Antibody Fv design against a Pasteurellaceae DUF4325 domain-containing protein

The target was a DUF4325 domain-containing protein from Pasteurellaceae, or possibly one domain of it.

Target sequence: MTILYVKDFSTTPGARYRHLGKASGEEFRDDVLVPEFEKNKNLIVNLDGVRGYGSSFLDEAFAGLVRLNKFSEDEIKTLVSNIQSTNQSWITELTGYVNDALSAEGSEGK

Starting Fv, numbered sequentially along each chain: VH: QVQLQQPGAELVQPGTSVRLSCKASGYTFEDANLHWVKQRPGQGLEWIGEIFIILDFANYNEKFKTKATLTVDKSSSTAYMQLSSLTSEDSAVYYCTRTTRNIPASVYWGQGTLVTVSA VL: DIQMTQSPASLSASVGETVTITCRASGNIGKFLAWYQQKQGKSPQLLVYNADNLADGVPSRFSGSESGTQYSLKINSLQPEDFGSYYCQHSLLGMWTFGSGTKLELK

Predicted complex (target, then binder):
């Protein structure tokens, strides 16, 4: 069982892209989330212990994972189902972004 | 307010399947996930699984992966659980329940459906 | 897989007593623990979430606490309506696991 804590990346998660500032959603996704998810498709991500998340961070980190086109829809849904927080509003928000991204990509390549 | 409506009882035969319903009202159906919980008479609570309604994706307790199938009908705001290959071990009360936006625990519970499997 | 060991399995107490029910997790579950009360023939009702937050409408004589992997539900000054079954539940890993339950009987 592997738990990835966002607080170990940063206690103050930043903006969307690397060029916009430190601890961006892009940086977290590419440097932390993707490598760990490639190692273990049952990865657990814990969101607690940070000051908060901007919508652009959550969107780029998690919905941006969809937009990379590296992982299957089922793998991504499994990852989202394994996200933990004592703050459910963060999970609800990022899940919506992931669903929106899946819908855009899933205008359905058969 | 928030309600989770379940039928009170189902009498079923061994070896068949049954589909239990949980009709949600008083909130936007997609905004909360639904969980299913089993309780045999005089026994404790067992988690069966969760359905992420917006993703149409279910997580299962490994014990129930081949027994239960969780689905939703978004147009009727109804969640379903199908129990297959029924045996006497499946005789129980089955609850549907949900969290809230701010509380990651079961705040709202259906009244439960008593499933009785008898020859 | 994180197991919950709930104790005691049953408990008899008098009105006005203070009782404590415990759950021990086999691993670190942090704040992902809830307590429920279930009266016979009824659905469970949430008492405590996130280990120590009291749910709306729950009397202040109930409290939750944590120390390491041990979680406690304390009921101060028991009332007749407090008898029934109590369950802890962890929600770590997107999976729910209930404790085995404690039946509280008023003497």
């Amino acid at each position: 069982m592997t738990i990835l804590y966002v607080k170990d990346f940063s206690t103050t998660p930043g903006a969307r892209y690397r060029h916009l500032g430190k601890a961006s959603g892009e940086e977290f996704r590419d440097d932390v989330l993707v490598p760990e998810f490639e190692k273990n498709k049952n990865l657990i991500v814990n969101l607690d212990g940070v000051r908060g998340y901007g919508s652009s961070f959550l969107d780029e980190a998690f919905a941006g994972l969809v937009r990379l086109n590296k992982f299957s829809e089922d793998e991504i849904k499994t990852l989202v189902s394994n996200i933990q927080s004592t703050n459910q509003s963060w999970i609800t928000e990022l899940t919506g972004y992931v669903n929106d991204a899946l819908s855009a990509e899933g205008s359905e390549g058969k | 307010q928030v309600q989770l409506q379940q039928p009170g009882a189902e009498l079923v035969q061994p070896g068949t399947s049954v589909r239990l319903s949980c009709k949600a009202s008083g909130y936007t159906f997609e905004d909360a996930n639904l969980h299913w919980v089993k309780q045999r008479p005089g026994q404790g609570l067992e988690w069966i699984g969760e359905i992420f309604i917006i993703l149409d994706f279910a997580n299962y307790n490994e014990k129930f992966k081949t027994k239960a199938t969780l689905t939703v009908d978004k147009s009727s705001s109804t969640a379903y659980m199908q129990l297959s290959s029924l045996t006497s071990e499946d005789s129980a009360v089955y609850y549907c329940t949900r969290t809230t936006r701010n509380i990651p625990a079961s705040v709202y519970w259906g009244q439960g459906t008593l499933v009785t499997v008898s020859a | 897989d994180i197991q919950m060991t709930q104790s005691p399995a049953s408990l008899s107490a008098s009105v006005g007593e203070t009782v404590t029910i415990t759950c021990r997790a086999s691993g670190n579950i942090g704040k992902f623990l809830a307590w429920y009360q279930q009266k016979q023939g009824k659905s469970p009702q949430l008492l405590v979430y996130n280990a120590d937050n009291l749910a709306d409408g729950v009397p202040s004589r109930f409290s939750g606490s944590e120390s390491g992997t041990q979680y406690s539900l304390k009921i101060n000054s028991l009332q007749p309506e407090d008898f029934g079954s109590y369950y802890c539940q962890h929600s770590l890993l997107g999976m729910w696991t209930f404790g085995s339950g404690t039946k509280l009987e008023l003497k």

Nothing was measured in a lab, so every structure and effect below was a computed prediction.

Against the target, the VH p.Phe52Trp/p.Phe57Gly plus VL p.Asn50Leu mutant was predicted to perform far worse than the incumbent, the starting design. In CDR-H2, VH Phe52 had rested on target Ser81, and VH Phe57 on target Lys77, Thr78 and Ser81. In CDR-L2, VL Asn50 had met target Thr86. The mutant could not be placed reliably, and no single edit could be blamed.

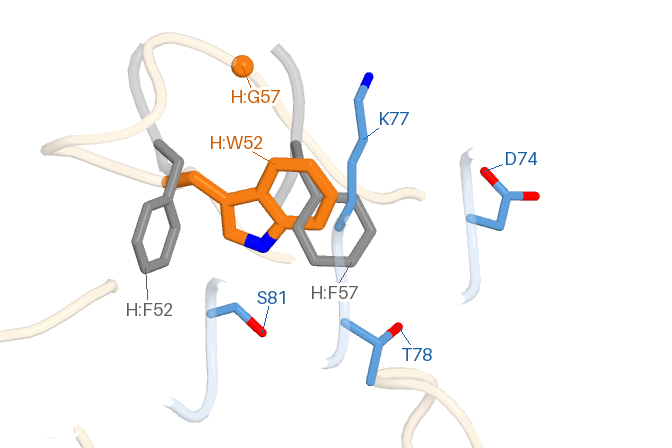
VH p.Phe52Trp/p.Phe57Gly near target Asp74, Lys77, Thr78 and Ser81, with old side chains gray, new ones orange and target residues blue. These views use one predicted model apiece and draw its polar contacts as dashes; only those that persist from model to model count as bonds in the text.

In silico, VH p.Leu55Glu/p.Asn59Lys plus VL p.Phe32Leu sharply lowered affinity. VH Leu55 had lain against target Lys77, Val80, Thr95 and Asn99, with a backbone hydrogen bond to Lys77, while VH Asn59 grazed target Ser81. VL Phe32, in CDR-L1, had covered the target's Gln84, Ser85 and Thr86 loop. No dependable complex emerged, perhaps because of the new charges, the lost ring or both.

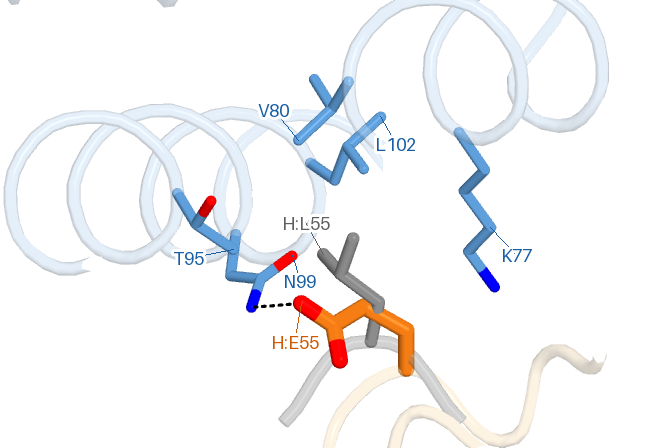
VH p.Leu55Glu near target Lys77, Val80, Thr95 and Asn99.

VL p.Phe32Val/p.Asn50Ile greatly weakened predicted affinity. Both original residues had touched target Thr86, and the mutant's binding mode was uncertain. Branched aliphatic side chains may have been poor substitutes for a flat ring and an amide on this polar loop.

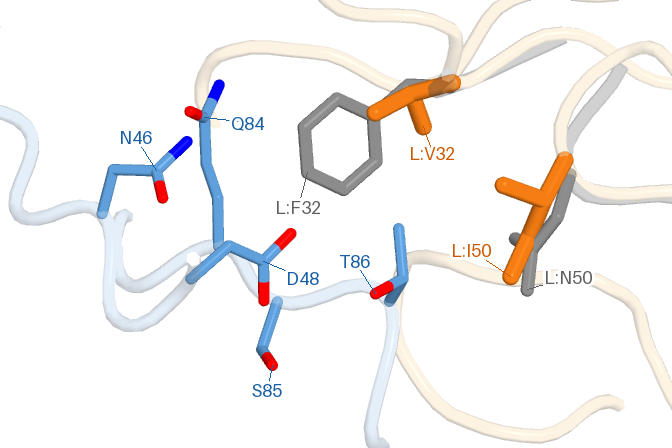
VL p.Phe32Val/p.Asn50Ile, overlaid on the incumbent's pose, near target Gln84, Ser85 and Thr86.

The VL p.Asn50Asp mutant fared worse than the incumbent in the prediction. Aspartate still sat against target Thr86, so the contacts did not explain the drop. Its charge, or its lack of a side-chain hydrogen bond donor, may have mattered.

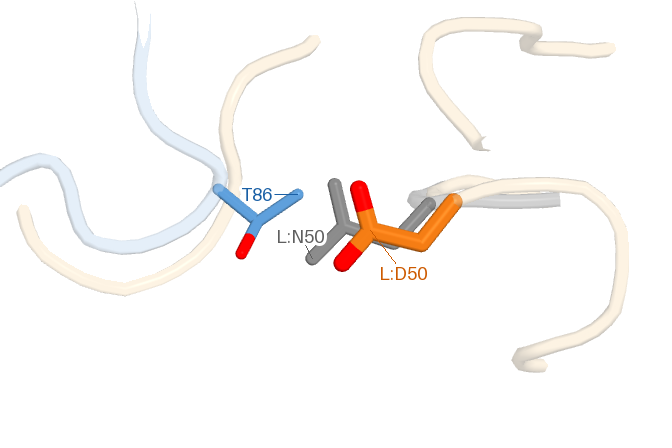
VL p.Asn50Asp beside target Thr86.

VH p.Phe52Trp alone was expected to raise affinity, and this mutant became the incumbent. Where phenylalanine had reached only target Ser81, tryptophan also met Val80, Ile91 and Thr95. The larger ring probably buried more nonpolar helical surface, outweighing the packing lost between VH Arg101 and target Ser89. The first mutant's decline therefore seemed to stem from its other edits.

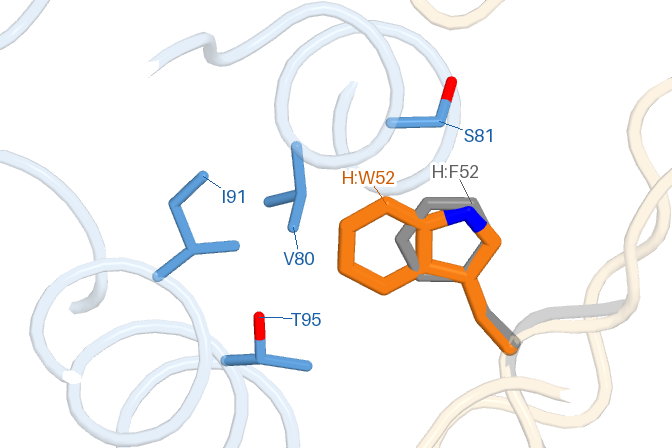
VH p.Phe52Trp with target Val80, Ser81, Ile91 and Thr95.

VH p.Phe57Leu plus VL p.Asn50Ala weakened modelled affinity. VH Leu57 kept target Lys77 but gave up Thr78 and Ser81. VL Ala50 stayed against target Thr86, without the hydrogen bond that asparagine made to its backbone in the incumbent. VH Trp52 also lost target Val80, and VH Leu55 lost target Asn99. Either edit could have loosened the fit.

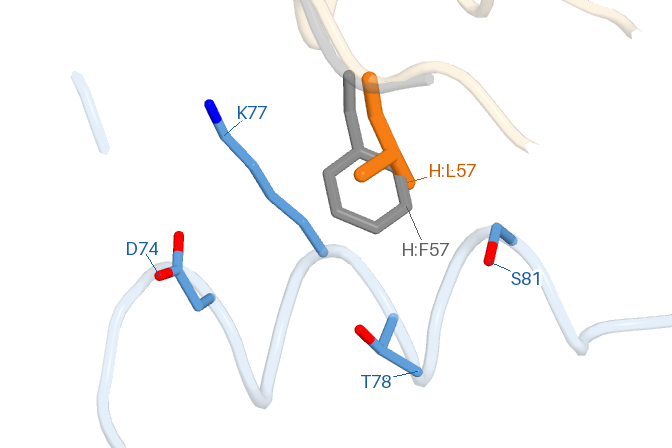
VH p.Phe57Leu near target Lys77, Thr78 and Ser81.

Against the target, the VL p.Leu92Val/p.Leu93Pro mutant was computed to outperform the incumbent, which it replaced. In CDR-L3, VL Leu92 had leaned on target Gln84, and VL Leu93 on target Met1 and Ile44. The valine only brushed target Met1, and the proline only brushed target Ile44, Ser81 and Asn82. These lighter contacts did not account for the gain, though proline may have stiffened the loop in a useful shape.

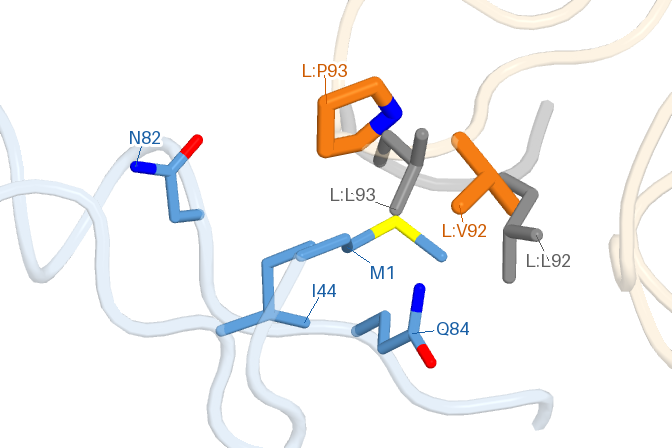
VL p.Leu92Val/p.Leu93Pro near target Met1, Ile44, Asn82 and Gln84.

In silico, VL p.Phe32Met lowered affinity. Methionine held target Gln84 but let go of Ser85 and Thr86, and a new contact between VL Pro93 and target Ile83 did not compensate. A thin, flexible side chain apparently covered the loop less well than a ring.

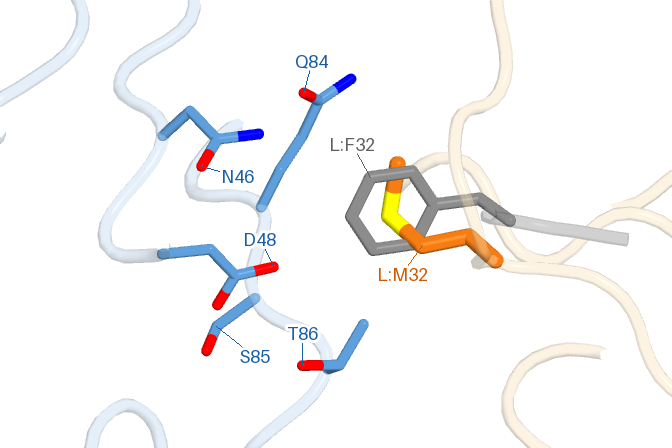
VL p.Phe32Met near target Gln84, Ser85 and Thr86.

VH p.Ile54Lys severely weakened predicted affinity. The isoleucine, in CDR-H2, had rested on target Asn99, and with lysine the complex was no longer modelled with confidence. A long, charged side chain was probably hard to accommodate against this helix.

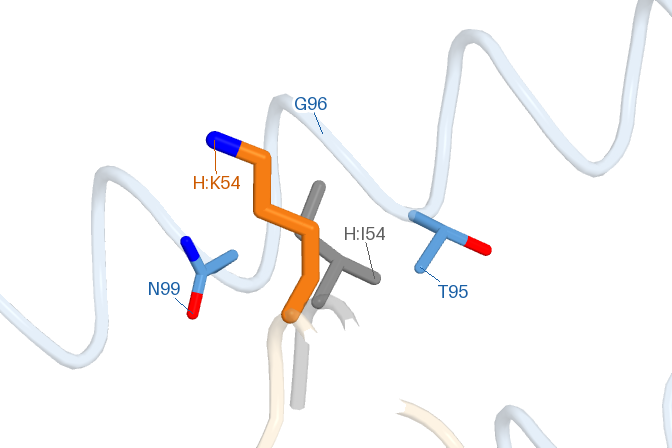
VH p.Ile54Lys, overlaid on the incumbent's pose, near target Thr95, Gly96 and Asn99.

The VL p.Phe32Glu mutant was predicted to perform far worse than the incumbent. No trustworthy arrangement of the complex was found. Glutamate removed the ring from target Gln84, Ser85 and Thr86, and may also have been repelled by nearby target Asp48.

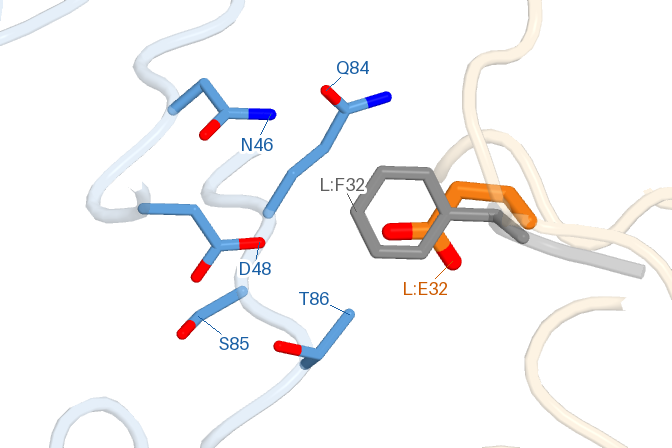
VL p.Phe32Glu near target Asp48, Gln84, Ser85 and Thr86.

VH p.Asn102His was not expected to alter affinity appreciably, and the incumbent stayed. Both side chains only skimmed target Gln88 and Ser89, suggesting that this CDR-H3 position contributed little.

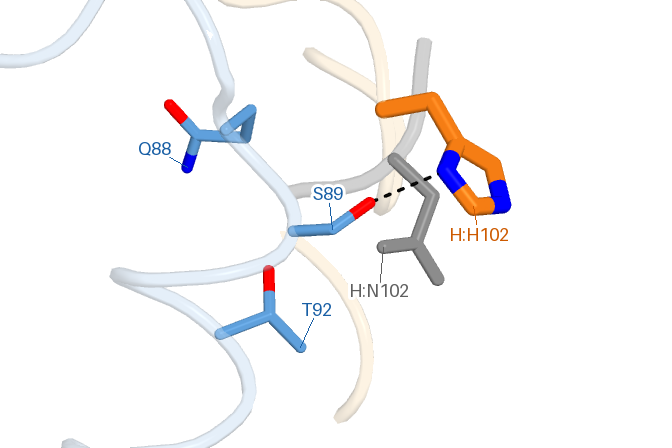
VH p.Asn102His near target Gln88 and Ser89.

VH p.Ile54Val/p.Leu55Ala greatly weakened computed affinity, leaving no reliable model of the complex. The edits shortened neighbouring side chains that together had covered target Lys77, Val80, Thr95 and Asn99. The loss of nonpolar bulk was a likely cause, although each edit's share was unknown.

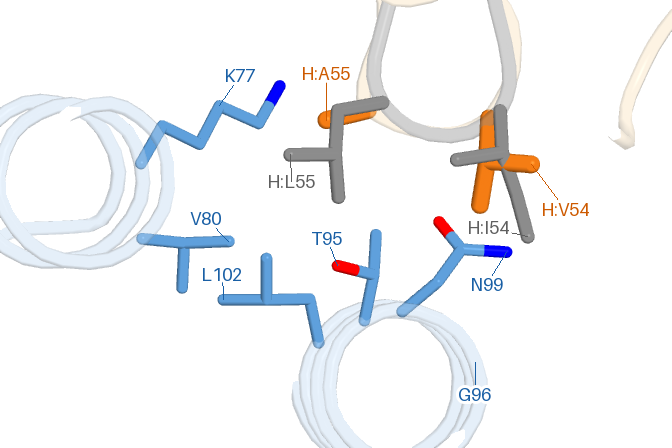
VH p.Ile54Val/p.Leu55Ala, overlaid on the incumbent's pose, near target Lys77, Val80, Thr95 and Asn99.

Against the target, the VH p.Phe57Ala mutant was modelled as worse than the incumbent. Phenylalanine had spanned target Lys77 and Thr78, whereas alanine reached only Lys77. Leucine had shown the same gap, suggesting that the ring was needed to cover both.

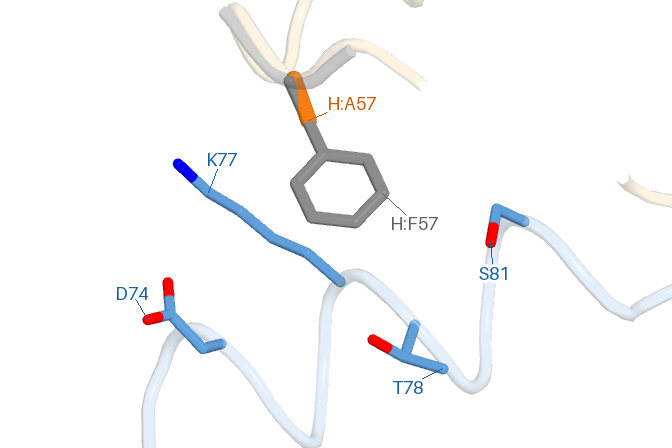
VH p.Phe57Ala near target Lys77 and Thr78.

In silico, VH p.Leu55Ser lowered affinity steeply, and the Fv could not be positioned with confidence. Serine could in principle have kept the backbone hydrogen bond to target Lys77, so the loss more likely came from removing leucine's packing against target Lys77, Val80, Thr95 and Asn99. That fitted the earlier mutants carrying glutamate or alanine here.

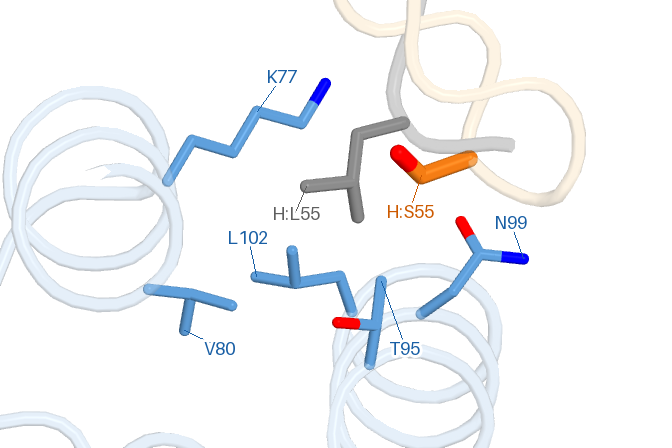
VH p.Leu55Ser near target Lys77, Val80, Thr95 and Asn99.

VH p.Ile54Leu plus VL p.Gly30Tyr greatly weakened predicted affinity. VH Leu54 traded target Asn99 for Thr95. VL Gly30, in CDR-L1, had made no lasting contact, whereas tyrosine met target Ile3 and Tyr5 and hydrogen-bonded to the latter. These added contacts left the decline unexplained, though replacing a flexible glycine may have strained the loop.

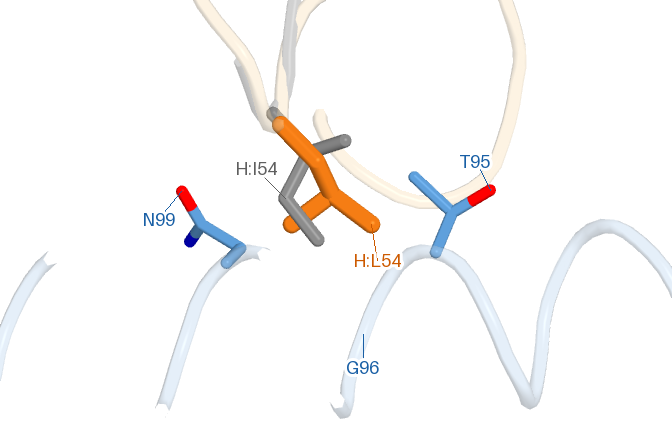
VH p.Ile54Leu near target Thr95, Gly96 and Asn99.

The VH p.Ile54Leu/p.Thr99Asn plus VL p.Phe32Tyr mutant was predicted to perform better than the incumbent, and took its place. VL Tyr32 kept the ring on target Gln84, Ser85 and Thr86 and added hydrogen bonds to target Asn46 and Asp48, as its hydroxyl allowed. VH Leu54 now touched target Thr95 as well as Asn99. In CDR-H3, VH Asn99 grazed target Gln88, where threonine had made no consistent contact. The hydrogen bonds were a plausible source of the gain, but no edit was isolated. Leucine's presence here pointed to VL Tyr30 as the likelier problem in the previous mutant.

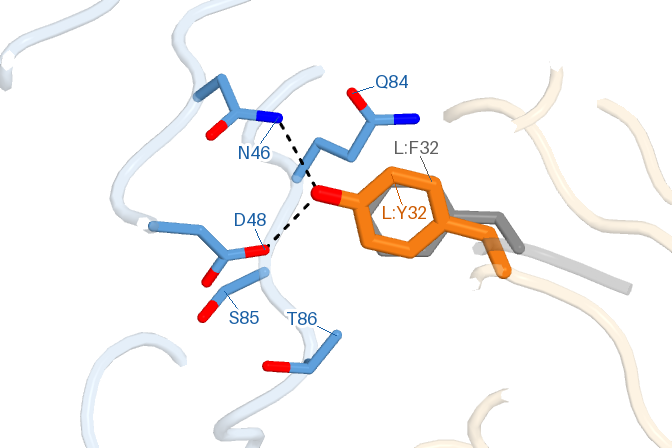
VL p.Phe32Tyr with target Asn46, Asp48, Gln84, Ser85 and Thr86.

VH p.Arg101Tyr/p.Ile103Thr was expected to lower affinity. VH Tyr101 retained the main-chain hydrogen bond with target Ser89, but lost the packing and backbone hydrogen bond that arginine had made with target Thr92. VH Thr103 brushed target Thr86 and Gln88, where isoleucine had brushed only Gln88. Losing Thr92 seemed the likelier cause, although the edits were not separated.

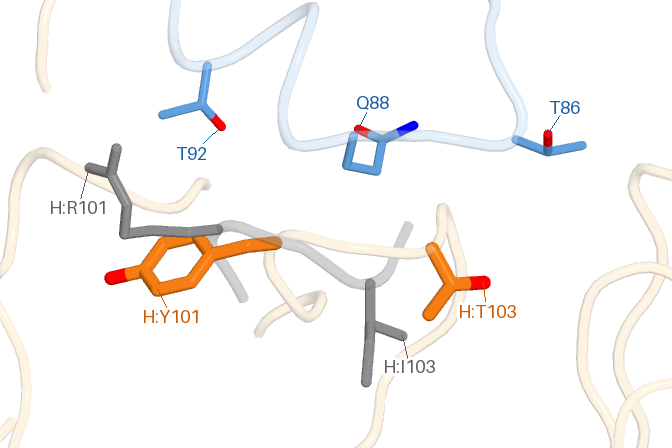
VH p.Arg101Tyr/p.Ile103Thr near target Thr86, Gln88 and Thr92.

VH p.Trp52Leu/p.Pro104Lys plus VL p.Gly94His greatly weakened modelled affinity. Of tryptophan's four partners, VH Leu52 kept only target Ser81, and VH Lys104 lost proline's contact with target Gln88. VL His94 hydrogen-bonded to target Asn82, where glycine had only grazed Ser81. The Fv shifted, taking VH Phe57 off target Ser81 and breaking the hydrogen bonds from VH Arg101 to target Ser89 and Thr92. One new bond apparently could not offset these combined losses.

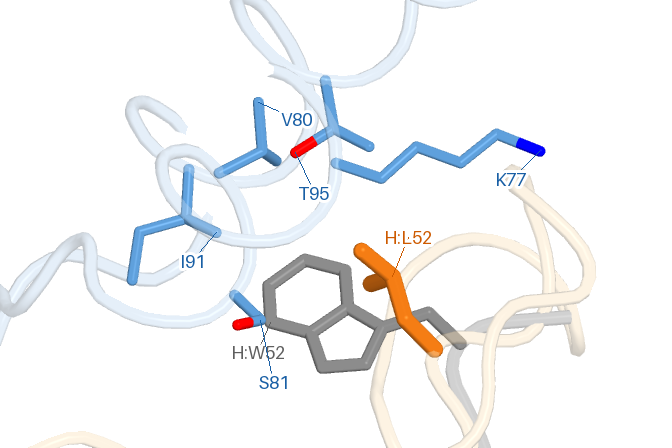
VH p.Trp52Leu near target Val80, Ser81, Ile91 and Thr95.

The best design overall carried VH p.Phe52Trp/p.Ile54Leu/p.Thr99Asn and VL p.Phe32Tyr/p.Leu92Val/p.Leu93Pro. It was predicted to be far better than the start, with a confidently modelled interface.

Final Fv: VH: QVQLQQPGAELVQPGTSVRLSCKASGYTFEDANLHWVKQRPGQGLEWIGEIWILLDFANYNEKFKTKATLTVDKSSSTAYMQLSSLTSEDSAVYYCTRNTRNIPASVYWGQGTLVTVSA VL: DIQMTQSPASLSASVGETVTITCRASGNIGKYLAWYQQKQGKSPQLLVYNADNLADGVPSRFSGSESGTQYSLKINSLQPEDFGSYYCQHSVPGMWTFGSGTKLELK

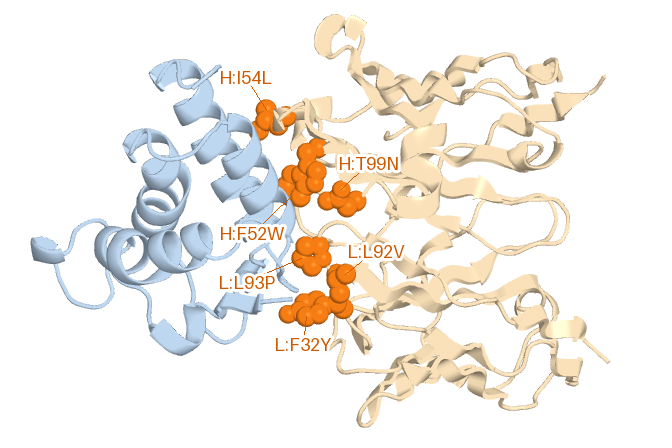
The final complex, with the target pale blue, the Fv pale orange and side chains that differ from the start as orange spheres.

The predictions favored large nonpolar side chains in CDR-H2, against the target helices bearing Lys77, Val80, Ser81, Ile91 and Thr95. These were tryptophan at VH 52, leucine or isoleucine at VH 54, leucine at VH 55 and phenylalanine at VH 57. Over the target's Gln84 to Thr86 loop they favored an aromatic ring at VL 32, with tyrosine able to reach target Asn46 and Asp48, and asparagine at VL 50 to bond with the Thr86 backbone.

The best design also relied on VH Arg101 at target Ser89 and Thr92, VH Pro104 at target Gln88 and a hydrogen bond from VH Asn59 to target Ser81. VL Val92 and Pro93 were favored as a pair, with the proline finally resting on target Ile44, Asn82 and Gln84. The predictions disfavored shrinking the CDR-H2 side chains, removing the ring at VL 32, and placing charge at VH 54, VH 55, VL 32 or VL 50. Bulky replacements for VL Gly30 and Gly94 were also suspect, though each was tried only alongside other edits.